# An antibody Fv against a bacterial NIPSNAP protein

The binder covered a patch of a bacterial NIPSNAP protein made of a helix, the loop leaving it, and a second loop from earlier in the chain. This surface mixed charged side chains with aromatic rings and exposed backbone, offering both polar and nonpolar contacts. All structures and binding outcomes described here were predicted by computation, and none was measured in an experiment.

Target sequence: MGLRTLFLMGLYFFGYAAALGQRPVYQLRIYKLHAGNEQHFHKRFSEQCMPIMRRYGFDIVFTSESGEAGHKDFVYLLRWKDRDTQNAAWKRFLADPEWVEIKRVTAARWGDLVDEVQDRSLDLLPYTPKPSQVP

Starting Fv: VH: EVQLVESGGGLVQPGGSLRLSCAASEFTISDYIMSWVRQAPGKGLEWVSVIFEGGSTFYADSVKGRFTISRDSSKNTLYLQMNSLRAEDTAVYYCARSTVDIPFDYWGQGTLVTVSS VL: DIQMTQPPSPLFASVGDRVTITCRASQSILSWLAWYQQKPGKAPKLLIYKASTLQSGVPSRFSGSGSETEFTLTISSLQPDDFATYYCQQNLRLPWTFGQGTKVEIK

Predicted starting complex, target first:
Amino acid sequence: MGLRTLFLMGLYFFGYAAALGQRPVYQLRIYKLHAGNEQHFHKRFSEQCMPIMRRYGFDIVFTSESGEAGHKDFVYLLRWKDRDTQNAAWKRFLADPEWVEIKRVTAARWGDLVDEVQDRSLDLLPYTPKPSQVP
Amino acid sequence: EVQLVESGGGLVQPGGSLRLSCAASEFTISDYIMSWVRQAPGKGLEWVSVIFEGGSTFYADSVKGRFTISRDSSKNTLYLQMNSLRAEDTAVYYCARSTVDIPFDYWGQGTLVTVSS
Amino acid sequence: DIQMTQPPSPLFASVGDRVTITCRASQSILSWLAWYQQKPGKAPKLLIYKASTLQSGVPSRFSGSGSETEFTLTISSLQPDDFATYYCQQNLRLPWTFGQGTKVEIK
């Protein structure tokens, strides 16, 4: 068994295990924004929430807004290595004392920024195209 | 001294409407968080509605869609428009002031709303 | 919604007694609890906010303690003016909610 043979078997096994072990979990979040608080929500999310989420390994794929005036939804997609990583990160993030205080202060000043949260687990289908750049 | 004076209460039939007013003195109403809190006869206190400094409004589920809180900065007055009134809306209605840290630090004297056939 | 629970009314006490009124939240409200006093025919009056901070003009015989879910209002030596109904209220999260009230009565 030569050194080249062990190296190739190692690459084959490593590549095969990586393909079998990579099953990302996607999490879709839909927030119904409180009418009149949309700008306060976006400021809090972009300036304070996202930096804290990065501390706990959140991988935000996109952020978006949909709906009509007075009935805006904030929609974002998270990507996770696996469900155990997802659960641990959420537990740590929601318990972060800086984040707890930020939510309290903004709600005390402006009222609740979000009226409802929907959370959906997504499994990517095998025919999903590669992401394209959008202009 | 800070004062809040409610008016507009009275007797009304079910399905009727009333508008309550709360005149404020010695402070600017739009610089504070303003609420309506009610108390049914012989019962406890129930928060009804709030308008925050920035103008966002919130309502208890029991009144949502029927009541509208508003303010007029030129008259330094808080309002509660009450539509589709029900017997269970019978209460003394107080207006109350809050800051971010200090809840309901000043209250008006209350105005009685009676909803009865 | 956060439910606030107070002991059954009435609480009977004599002038000079140390009176303790408890309040329990159905979930943690940190320290965002206020106490109000109400006498018949009158509006409520703020006594204590943020669990333990005494409102300006309130006598020092009133004190508050507690955090998370368990809170206490204490009157160190009950005075004749203190016979009233006492409400706790959480102001952490809408809807803001009150306890049912605890009436302090003579005897």
């Amino acid at each position: 068994m030569g050194l080249r043979t062990l190296f190739l078997m190692g690459l084959y096994f490593f590549g095969y295990a990586a393909a079998l072990g990579q099953r990302p979990v996607y999490q879709l979040r839909i927030y119904k924004l409180h009418a009149g608080n949309e700008q306060h929500f976006h400021k809090r999310f972009s300036e304070q929430c996202m930096p804290i989420m990065r501390r706990y390994g959140f991988d935000i794929v996109f952020t978006s807004e949909s709906g009509e005036a007075g009935h805006k939804d904030f929609v974002y997609l998270l990507r996770w290595k696996d469900r155990d990583t997802q659960n641990a990160a959420w537990k740590r993030f929601l318990a972060d004392p800086e984040w707890v205080e930020i939510k309290r202060v903004t709600a005390a000043r402006w009222g609740d920024l979000v009226d409802e949260v929907q959370d959906r687990s997504l499994d990517l289908l095998p025919y999903t195209p590669k992401p394209s750049q959008v202009p | 001294e800070v004062q809040l004076v409610e008016s507009g209460g009275g007797l009304v039939q079910p399905g009727g409407s009333l508008r309550l007013s709360c005149a404020a003195s010695e402070f600017t109403i739009s610089d504070y968080i303003m609420s309506w809190v009610r108390q049914a006869p012989g019962k406890g206190l129930e928060w009804v509605s709030v308008i925050f400094e920035g103008g966002s409004t919130f309502y208890a589920d029991s009144v949502k869609g029927r009541f509208t809180i508003s303010r007029d900065s030129s008259k330094n007055t808080l309002y509660l428009q009450m539509n589709s009134l029900r017997a269970e809306d019978t209460a003394v209605y107080y207006c109350a002031r809050s800051t971010v840290d200090i809840p309901f630090d000043y209250w008006g004297q209350g105005t009685l709303v009676t909803v009865s056939s | 919604d956060i439910q606030m629970t107070q002991p059954p009314s009435p609480l009977f006490a004599s002038v000079g007694d140390r009176v303790t009124i408890t309040c329990r939240a159905s979930q943690s409200i940190l320290s965002w609890l206020a106490w109000y006093q109400q006498k018949p025919g009158k509006a409520p009056k703020l006594l204590i906010y943020k669990a333990s901070t005494l409102q300006s003009g309130v006598p020092s015989r009133f004190s508050g303690s507690g955090s998370e879910t368990e809170f206490t209002l204490t009157i160190s030596s009950l005075q004749p003016d203190d016979f009233a109904t006492y409400y706790c209220q959480q102001n952490l999260r809408l809807p803001w909610t009150f306890g049912q009230g605890t009436k302090v009565e003579i005897k």

Residues are numbered sequentially along each chain, not by an antibody convention. At the start, heavy-chain CDR-H2 lay across target Arg109 to Asp112 and reached target His34. Heavy-chain Val100 rested on target Ala108 and Arg109, while light-chain Trp32 and Leu92 met target Arg104. Each mutant was made from, and compared with, the best design so far, called the parent.

## 1. Light-chain Leu94Ile

Light-chain Leu94, in CDR-L3, had no consistent contact with the target. The predicted effect of Leu94Ile on affinity was strongly detrimental.

The mutant could not be placed reliably on the target. Isoleucine moves the side-chain branch closer to the backbone and may have disturbed the loop, but the contacts did not explain the loss.

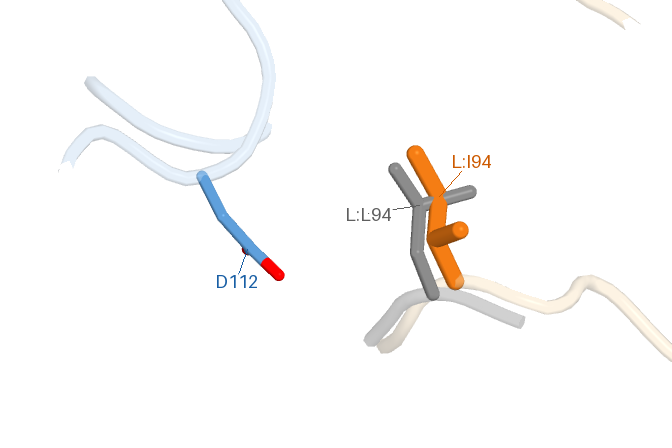
Light-chain Leu94Ile near target Asp112, with the old side chain gray, the new one orange and the target blue. Dashes in these pictures mark polar contacts in a single prediction; the text counts only contacts that most of the models share.

## 2. Heavy-chain Ser56Gly

Heavy-chain Ser56, in CDR-H2, made a hydrogen bond to the backbone of target Trp110. For the Ser56Gly mutant, predicted affinity fell far below the parent's.

No dependable binding geometry emerged. Glycine removes the hydroxyl and loosens the backbone, and either change could have weakened the loop's hold on the end of the helix.

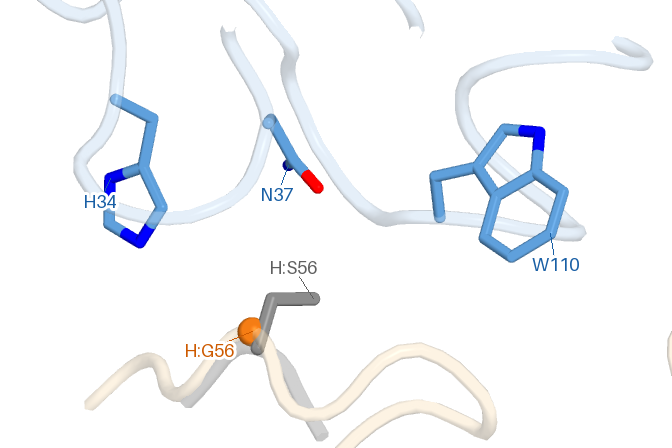
Heavy-chain Ser56Gly with target His34, Asn37 and Trp110.

## 3. Heavy-chain Phe58Trp

Heavy-chain Phe58, also in CDR-H2, lay against target His34, Gly111 and Asp112, spanning both loops. With Phe58Trp, the interface was predicted to bind far worse.

The complex was too uncertain to assign new contacts. Tryptophan is still aromatic, but its larger ring system may not have fitted against the two loops.

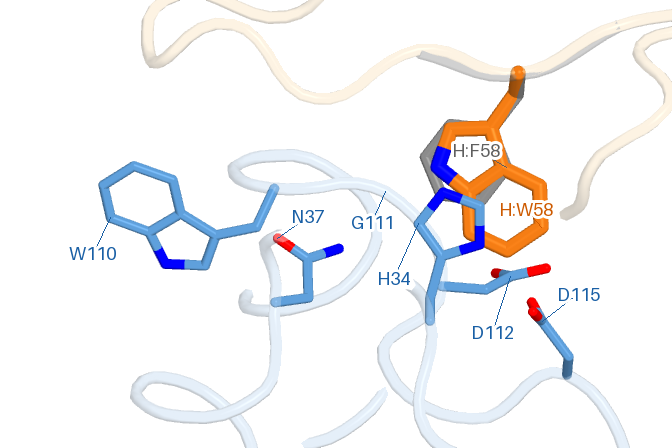
Heavy-chain Phe58Trp, laid onto the parent's pose, with target His34, Gly111 and Asp112.

## 4. Heavy-chain Ser56Arg

Arginine replaced heavy-chain Ser56, the hydrogen-bond partner of the target Trp110 backbone. Edited this way, the binder was expected to bind much less strongly.

Its position on the target was unresolved. A long, charged side chain probably could not reproduce serine's short-range bond. Together with the glycine mutant, this suggested that the parent depended on a small polar residue here.

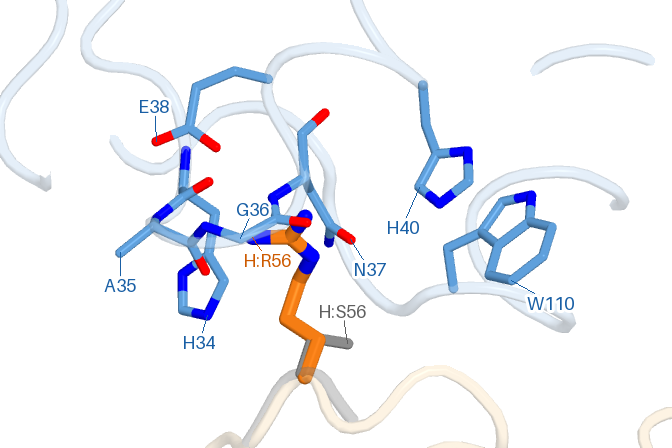
Heavy-chain Ser56Arg, laid onto the parent's pose, near target His34, Asn37, Glu38 and Trp110.

## 5. Heavy-chain Gly54Leu and Phe58Tyr

In CDR-H2, heavy-chain Gly54 only grazed target Trp110, while Phe58 covered target His34, Gly111 and Asp112. In the prediction, the mutant carrying Gly54Leu and Phe58Tyr engaged the target far less strongly than the parent did.

It had no well-defined bound arrangement. Leucine might have strained a turn that needed glycine, or the tyrosine hydroxyl might have lacked room. The two effects could not be separated.

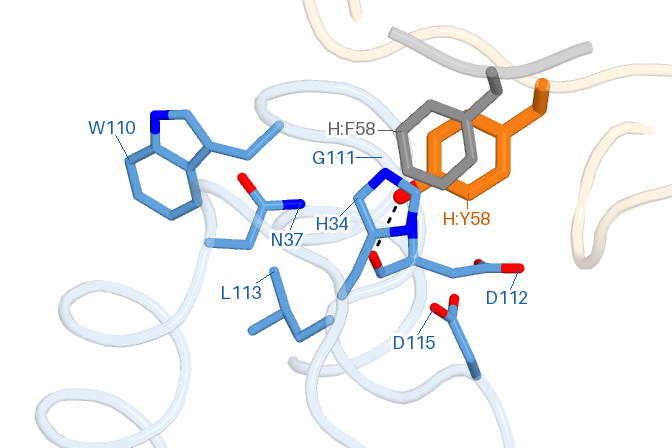
Heavy-chain Phe58Tyr with target His34, Gly111 and Asp112.

## 6. Heavy-chain Thr57His

Heavy-chain Thr57, in CDR-H2, used its backbone to form a hydrogen bond with target His34. Put simply, Thr57His was predicted to make the binder stick more tightly, and this mutant became the parent.

His57 kept the same bond, which illustrates how a backbone contact can survive a change of side chain. No new contact accounted for the gain, although histidine may have favored a useful loop shape.

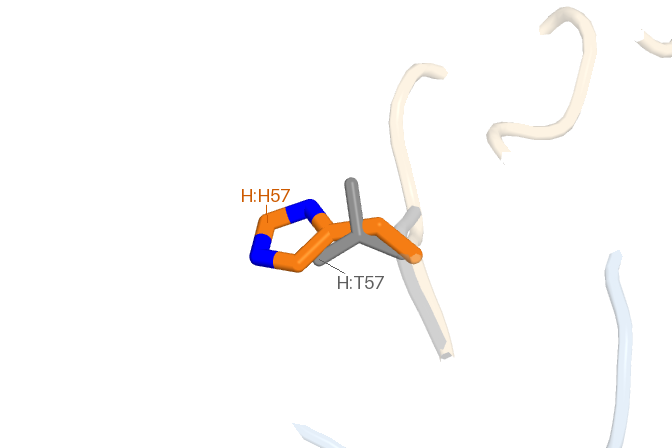
Heavy-chain Thr57His, with no target residue close enough to be drawn.

## 7. Heavy-chain Phe52Tyr

Heavy-chain Phe52, in CDR-H2, pressed against target Arg109, Trp110 and Gly111. The computed effect of Phe52Tyr on affinity was detrimental.

Tyr52 touched the same residues, so no lost contact explained the result. One possibility is that the added hydroxyl was partly shielded from water without gaining a hydrogen bond in return.

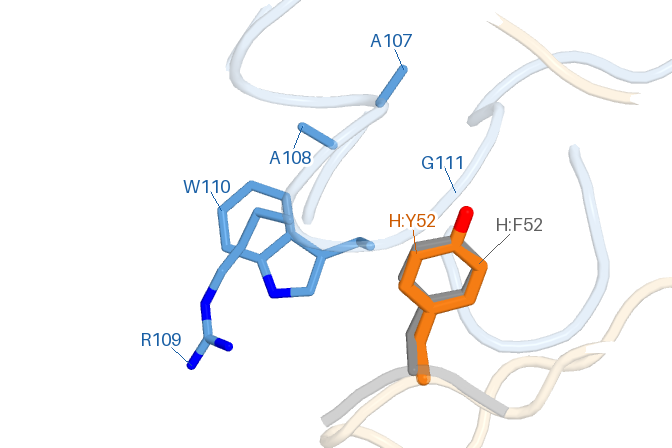
Heavy-chain Phe52Tyr beside target Arg109, Trp110 and Gly111.

## 8. Heavy-chain Phe58Val

Valine replaced the heavy-chain Phe58 ring that rested on target His34, Gly111 and Asp112. For this mutant, predicted affinity dropped steeply relative to the parent.

No trustworthy placement was found. Valine is hydrophobic but short, so it probably gave up the ring's contact with the target loops and supplied nothing in its place.

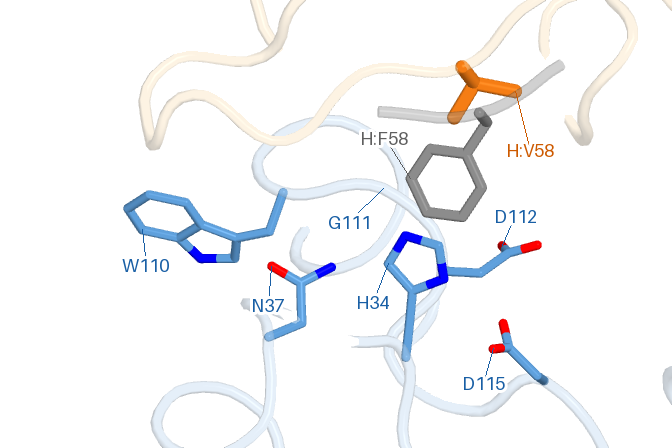
Heavy-chain Phe58Val with target His34, Gly111 and Asp112.

## 9. Heavy-chain Glu53Trp

In the parent, heavy-chain Glu53 of CDR-H2 formed a salt bridge with target Arg109. With Glu53Trp, the modelled interface bound far worse.

The bound structure was left in doubt. Tryptophan can stack against arginine, but here that apparently could not substitute for a negative charge. Its bulk may also have interfered.

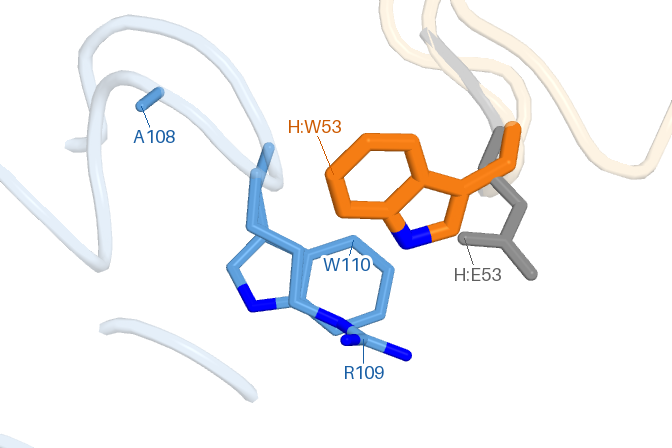
Heavy-chain Glu53Trp, laid onto the parent's pose, with target Ala108, Arg109 and Trp110.

## 10. Heavy-chain Phe58Ile

This edit put isoleucine where heavy-chain Phe58 met target His34, Gly111 and Asp112. So edited, the binder was predicted to bind much less strongly.

New contacts could not be read with confidence. Isoleucine is larger than valine but lacks a flat ring, which suggested that the phenylalanine contact depended on shape as well as hydrophobicity.

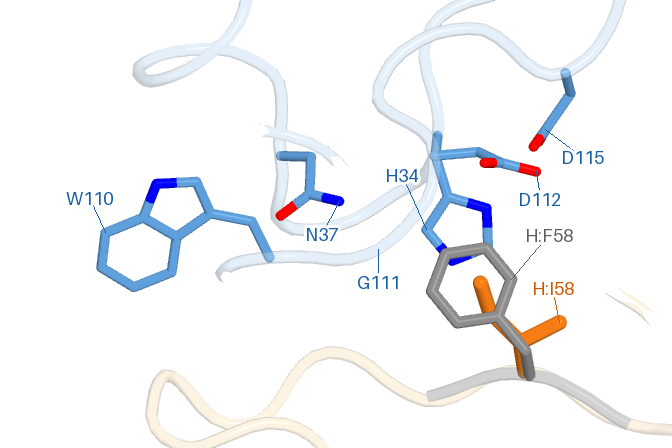
Heavy-chain Phe58Ile, laid onto the parent's pose, near target His34, Gly111 and Asp112.

## 11. Heavy-chain Glu53Ala

Alanine replaced heavy-chain Glu53, the salt-bridge partner of target Arg109. As modelled, this mutant engaged the target far less strongly than the parent did.

It settled into no clear position. Alanine is too small to cause crowding, so the simplest inference from both edits at this position was that the carboxylate's pairing with the arginine mattered.

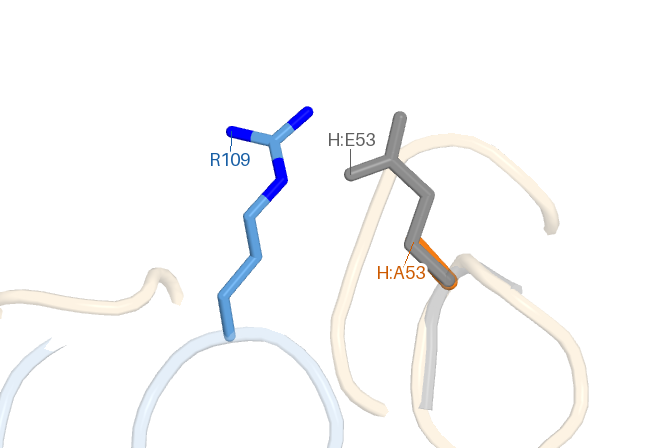
Heavy-chain Glu53Ala with target Arg109.

## 12. Heavy-chain Phe52Leu

Leucine replaced the heavy-chain Phe52 ring that covered target Arg109, Trp110 and Gly111. In short, the edit was predicted to make the binder stick far less tightly.

The binder adopted a different pose, in which Leu52 only brushed target Glu98. Since tyrosine had retained the original contacts and leucine did not, an aromatic ring probably helped to locate CDR-H2 at the end of the helix.

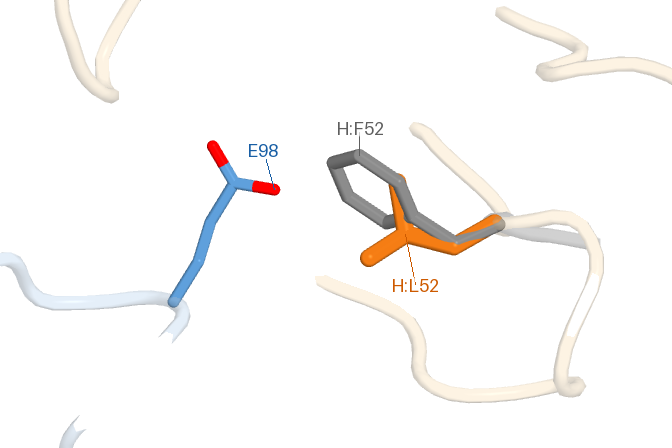
Heavy-chain Phe52Leu near target Glu98, with the parent laid onto the mutant's pose.

## 13. Heavy-chain Gly54Pro and light-chain Leu92Arg

Heavy-chain Gly54 made glancing contact with target Trp110, and light-chain Leu92, in CDR-L3, leaned on target Arg104. The expected effect of Gly54Pro with Leu92Arg on affinity was severely detrimental.

No reliable complex resulted. Proline restricts the backbone and may have distorted CDR-H2, while the new arginine may have been repelled by target Arg104. Neither edit was tried alone, so the cause remained open.

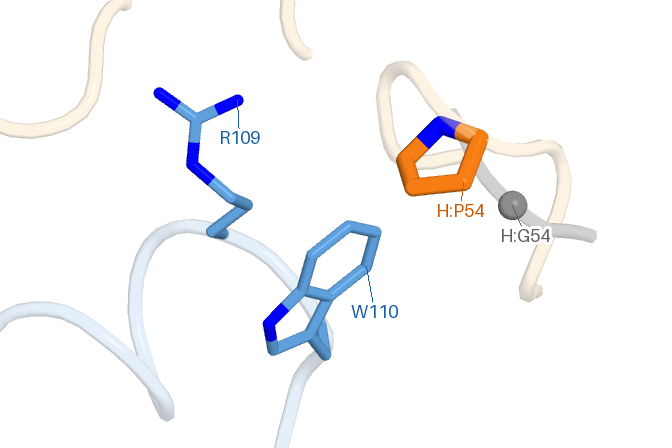
Heavy-chain Gly54Pro with target Arg109 and Trp110.

## 14. Heavy-chain Phe58Val and light-chain Leu94Asn

Heavy-chain Phe58 lay on target His34, Gly111 and Asp112, and in this parent light-chain Leu94 just reached target Asp112. For the mutant with Phe58Val and Leu94Asn, predicted affinity rose above the parent's, and both edits were carried forward.

Heavy-chain Val58 had no persistent target contact. Light-chain Asn94, however, sat against target Asp112 and formed hydrogen bonds to it and to the backbone of target Ala107. Heavy-chain Ile33 and Phe52 gained contact with target Ala108, and heavy-chain Glu53 gained a backbone-to-backbone hydrogen bond with target Arg109. The bonds from heavy-chain Ser56 to target Trp110 and from heavy-chain His57 to target His34 were lost.

Phe58Val alone had fared far worse on the same parent in mutant 8, so Leu94Asn made the difference. Its amide, which can both donate and accept hydrogen bonds, probably supplied a new anchor as the grip shifted toward the helix. Whether valine assisted that shift or was merely tolerated was unknown, because Asn94 was never tried with Phe58.

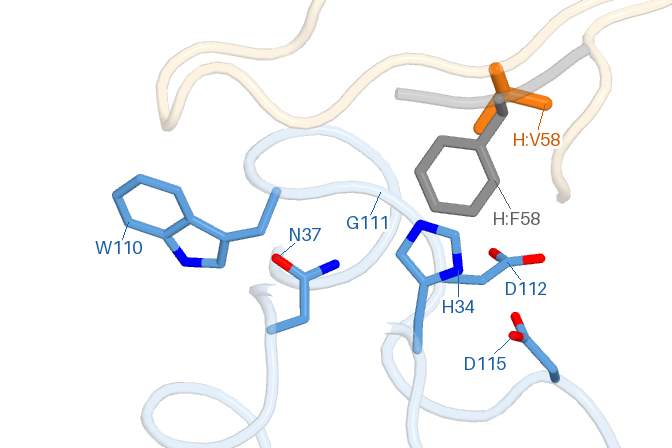
Heavy-chain Phe58Val with target His34, Trp110, Gly111 and Asp112.

## 15. Light-chain Leu92Phe

Light-chain Leu92 rested against target Arg104 on the helix. With Leu92Phe, the interface was predicted to bind better, and the edit was kept.

Phe92 retained that contact and also reached target Val100. The broader ring probably covered more nonpolar surface while lying comfortably beside the arginine, without the like charge introduced in mutant 13.

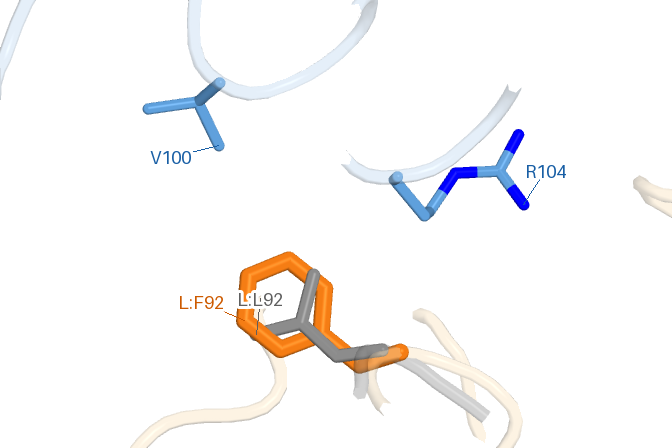
Light-chain Leu92Phe with target Val100 and Arg104.

## The final design

Mutant 15 was the best design overall. It carried heavy-chain Thr57His and Phe58Val with light-chain Leu92Phe and Leu94Asn. It was predicted to bind far better than the starting Fv, and its interface was modelled with confidence.

Final Fv: VH: EVQLVESGGGLVQPGGSLRLSCAASEFTISDYIMSWVRQAPGKGLEWVSVIFEGGSHVYADSVKGRFTISRDSSKNTLYLQMNSLRAEDTAVYYCARSTVDIPFDYWGQGTLVTVSS VL: DIQMTQPPSPLFASVGDRVTITCRASQSILSWLAWYQQKPGKAPKLLIYKASTLQSGVPSRFSGSGSETEFTLTISSLQPDDFATYYCQQNFRNPWTFGQGTKVEIK

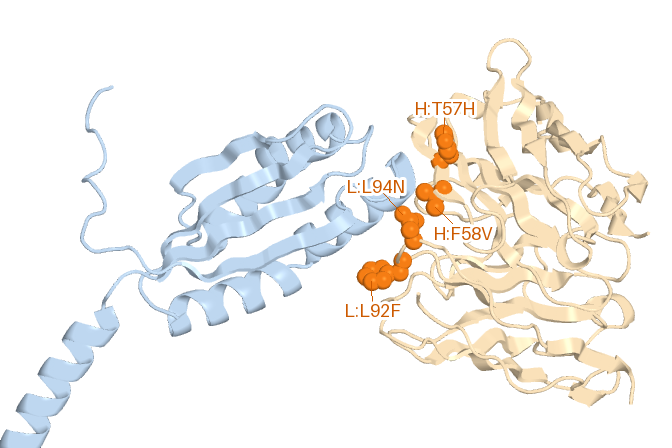
The whole final complex, with the target pale blue, the binder pale orange and the side chains that differ from the start as orange spheres.

## What this target wants from a binder

The predictions favored a grip on the target helix around Arg104 and Arg109. At the Arg109 end, they favored a plain aromatic ring at heavy-chain 52 and an acidic side chain at heavy-chain 53. At the Arg104 end, they favored phenylalanine at light-chain 92, alongside light-chain Trp32. A small amide at light-chain 94 linked the binder to target Ala107 and Asp112. Histidine was preferred to threonine at heavy-chain 57, for reasons the contacts did not reveal.

Several unedited residues completed the modelled interface, so their preferences went untested. Heavy-chain Ile33 and Val100 and light-chain Trp96 gathered around target Ala108. Heavy-chain Asp101 formed a salt bridge with target Arg104, although it also lay near the like charge of target Glu101.

The predictions disfavored removing the charge at heavy-chain 53, adding a hydroxyl or losing the ring at heavy-chain 52, and placing isoleucine at light-chain 94. Replacing heavy-chain Gly54 and placing arginine at light-chain 92 were suspect, though seen only in double mutants. Heavy-chain Ser56 and Phe58 were best left alone while they carried contacts, and the Phe58 ring became dispensable only when light-chain Asn94 offered another hold on the target.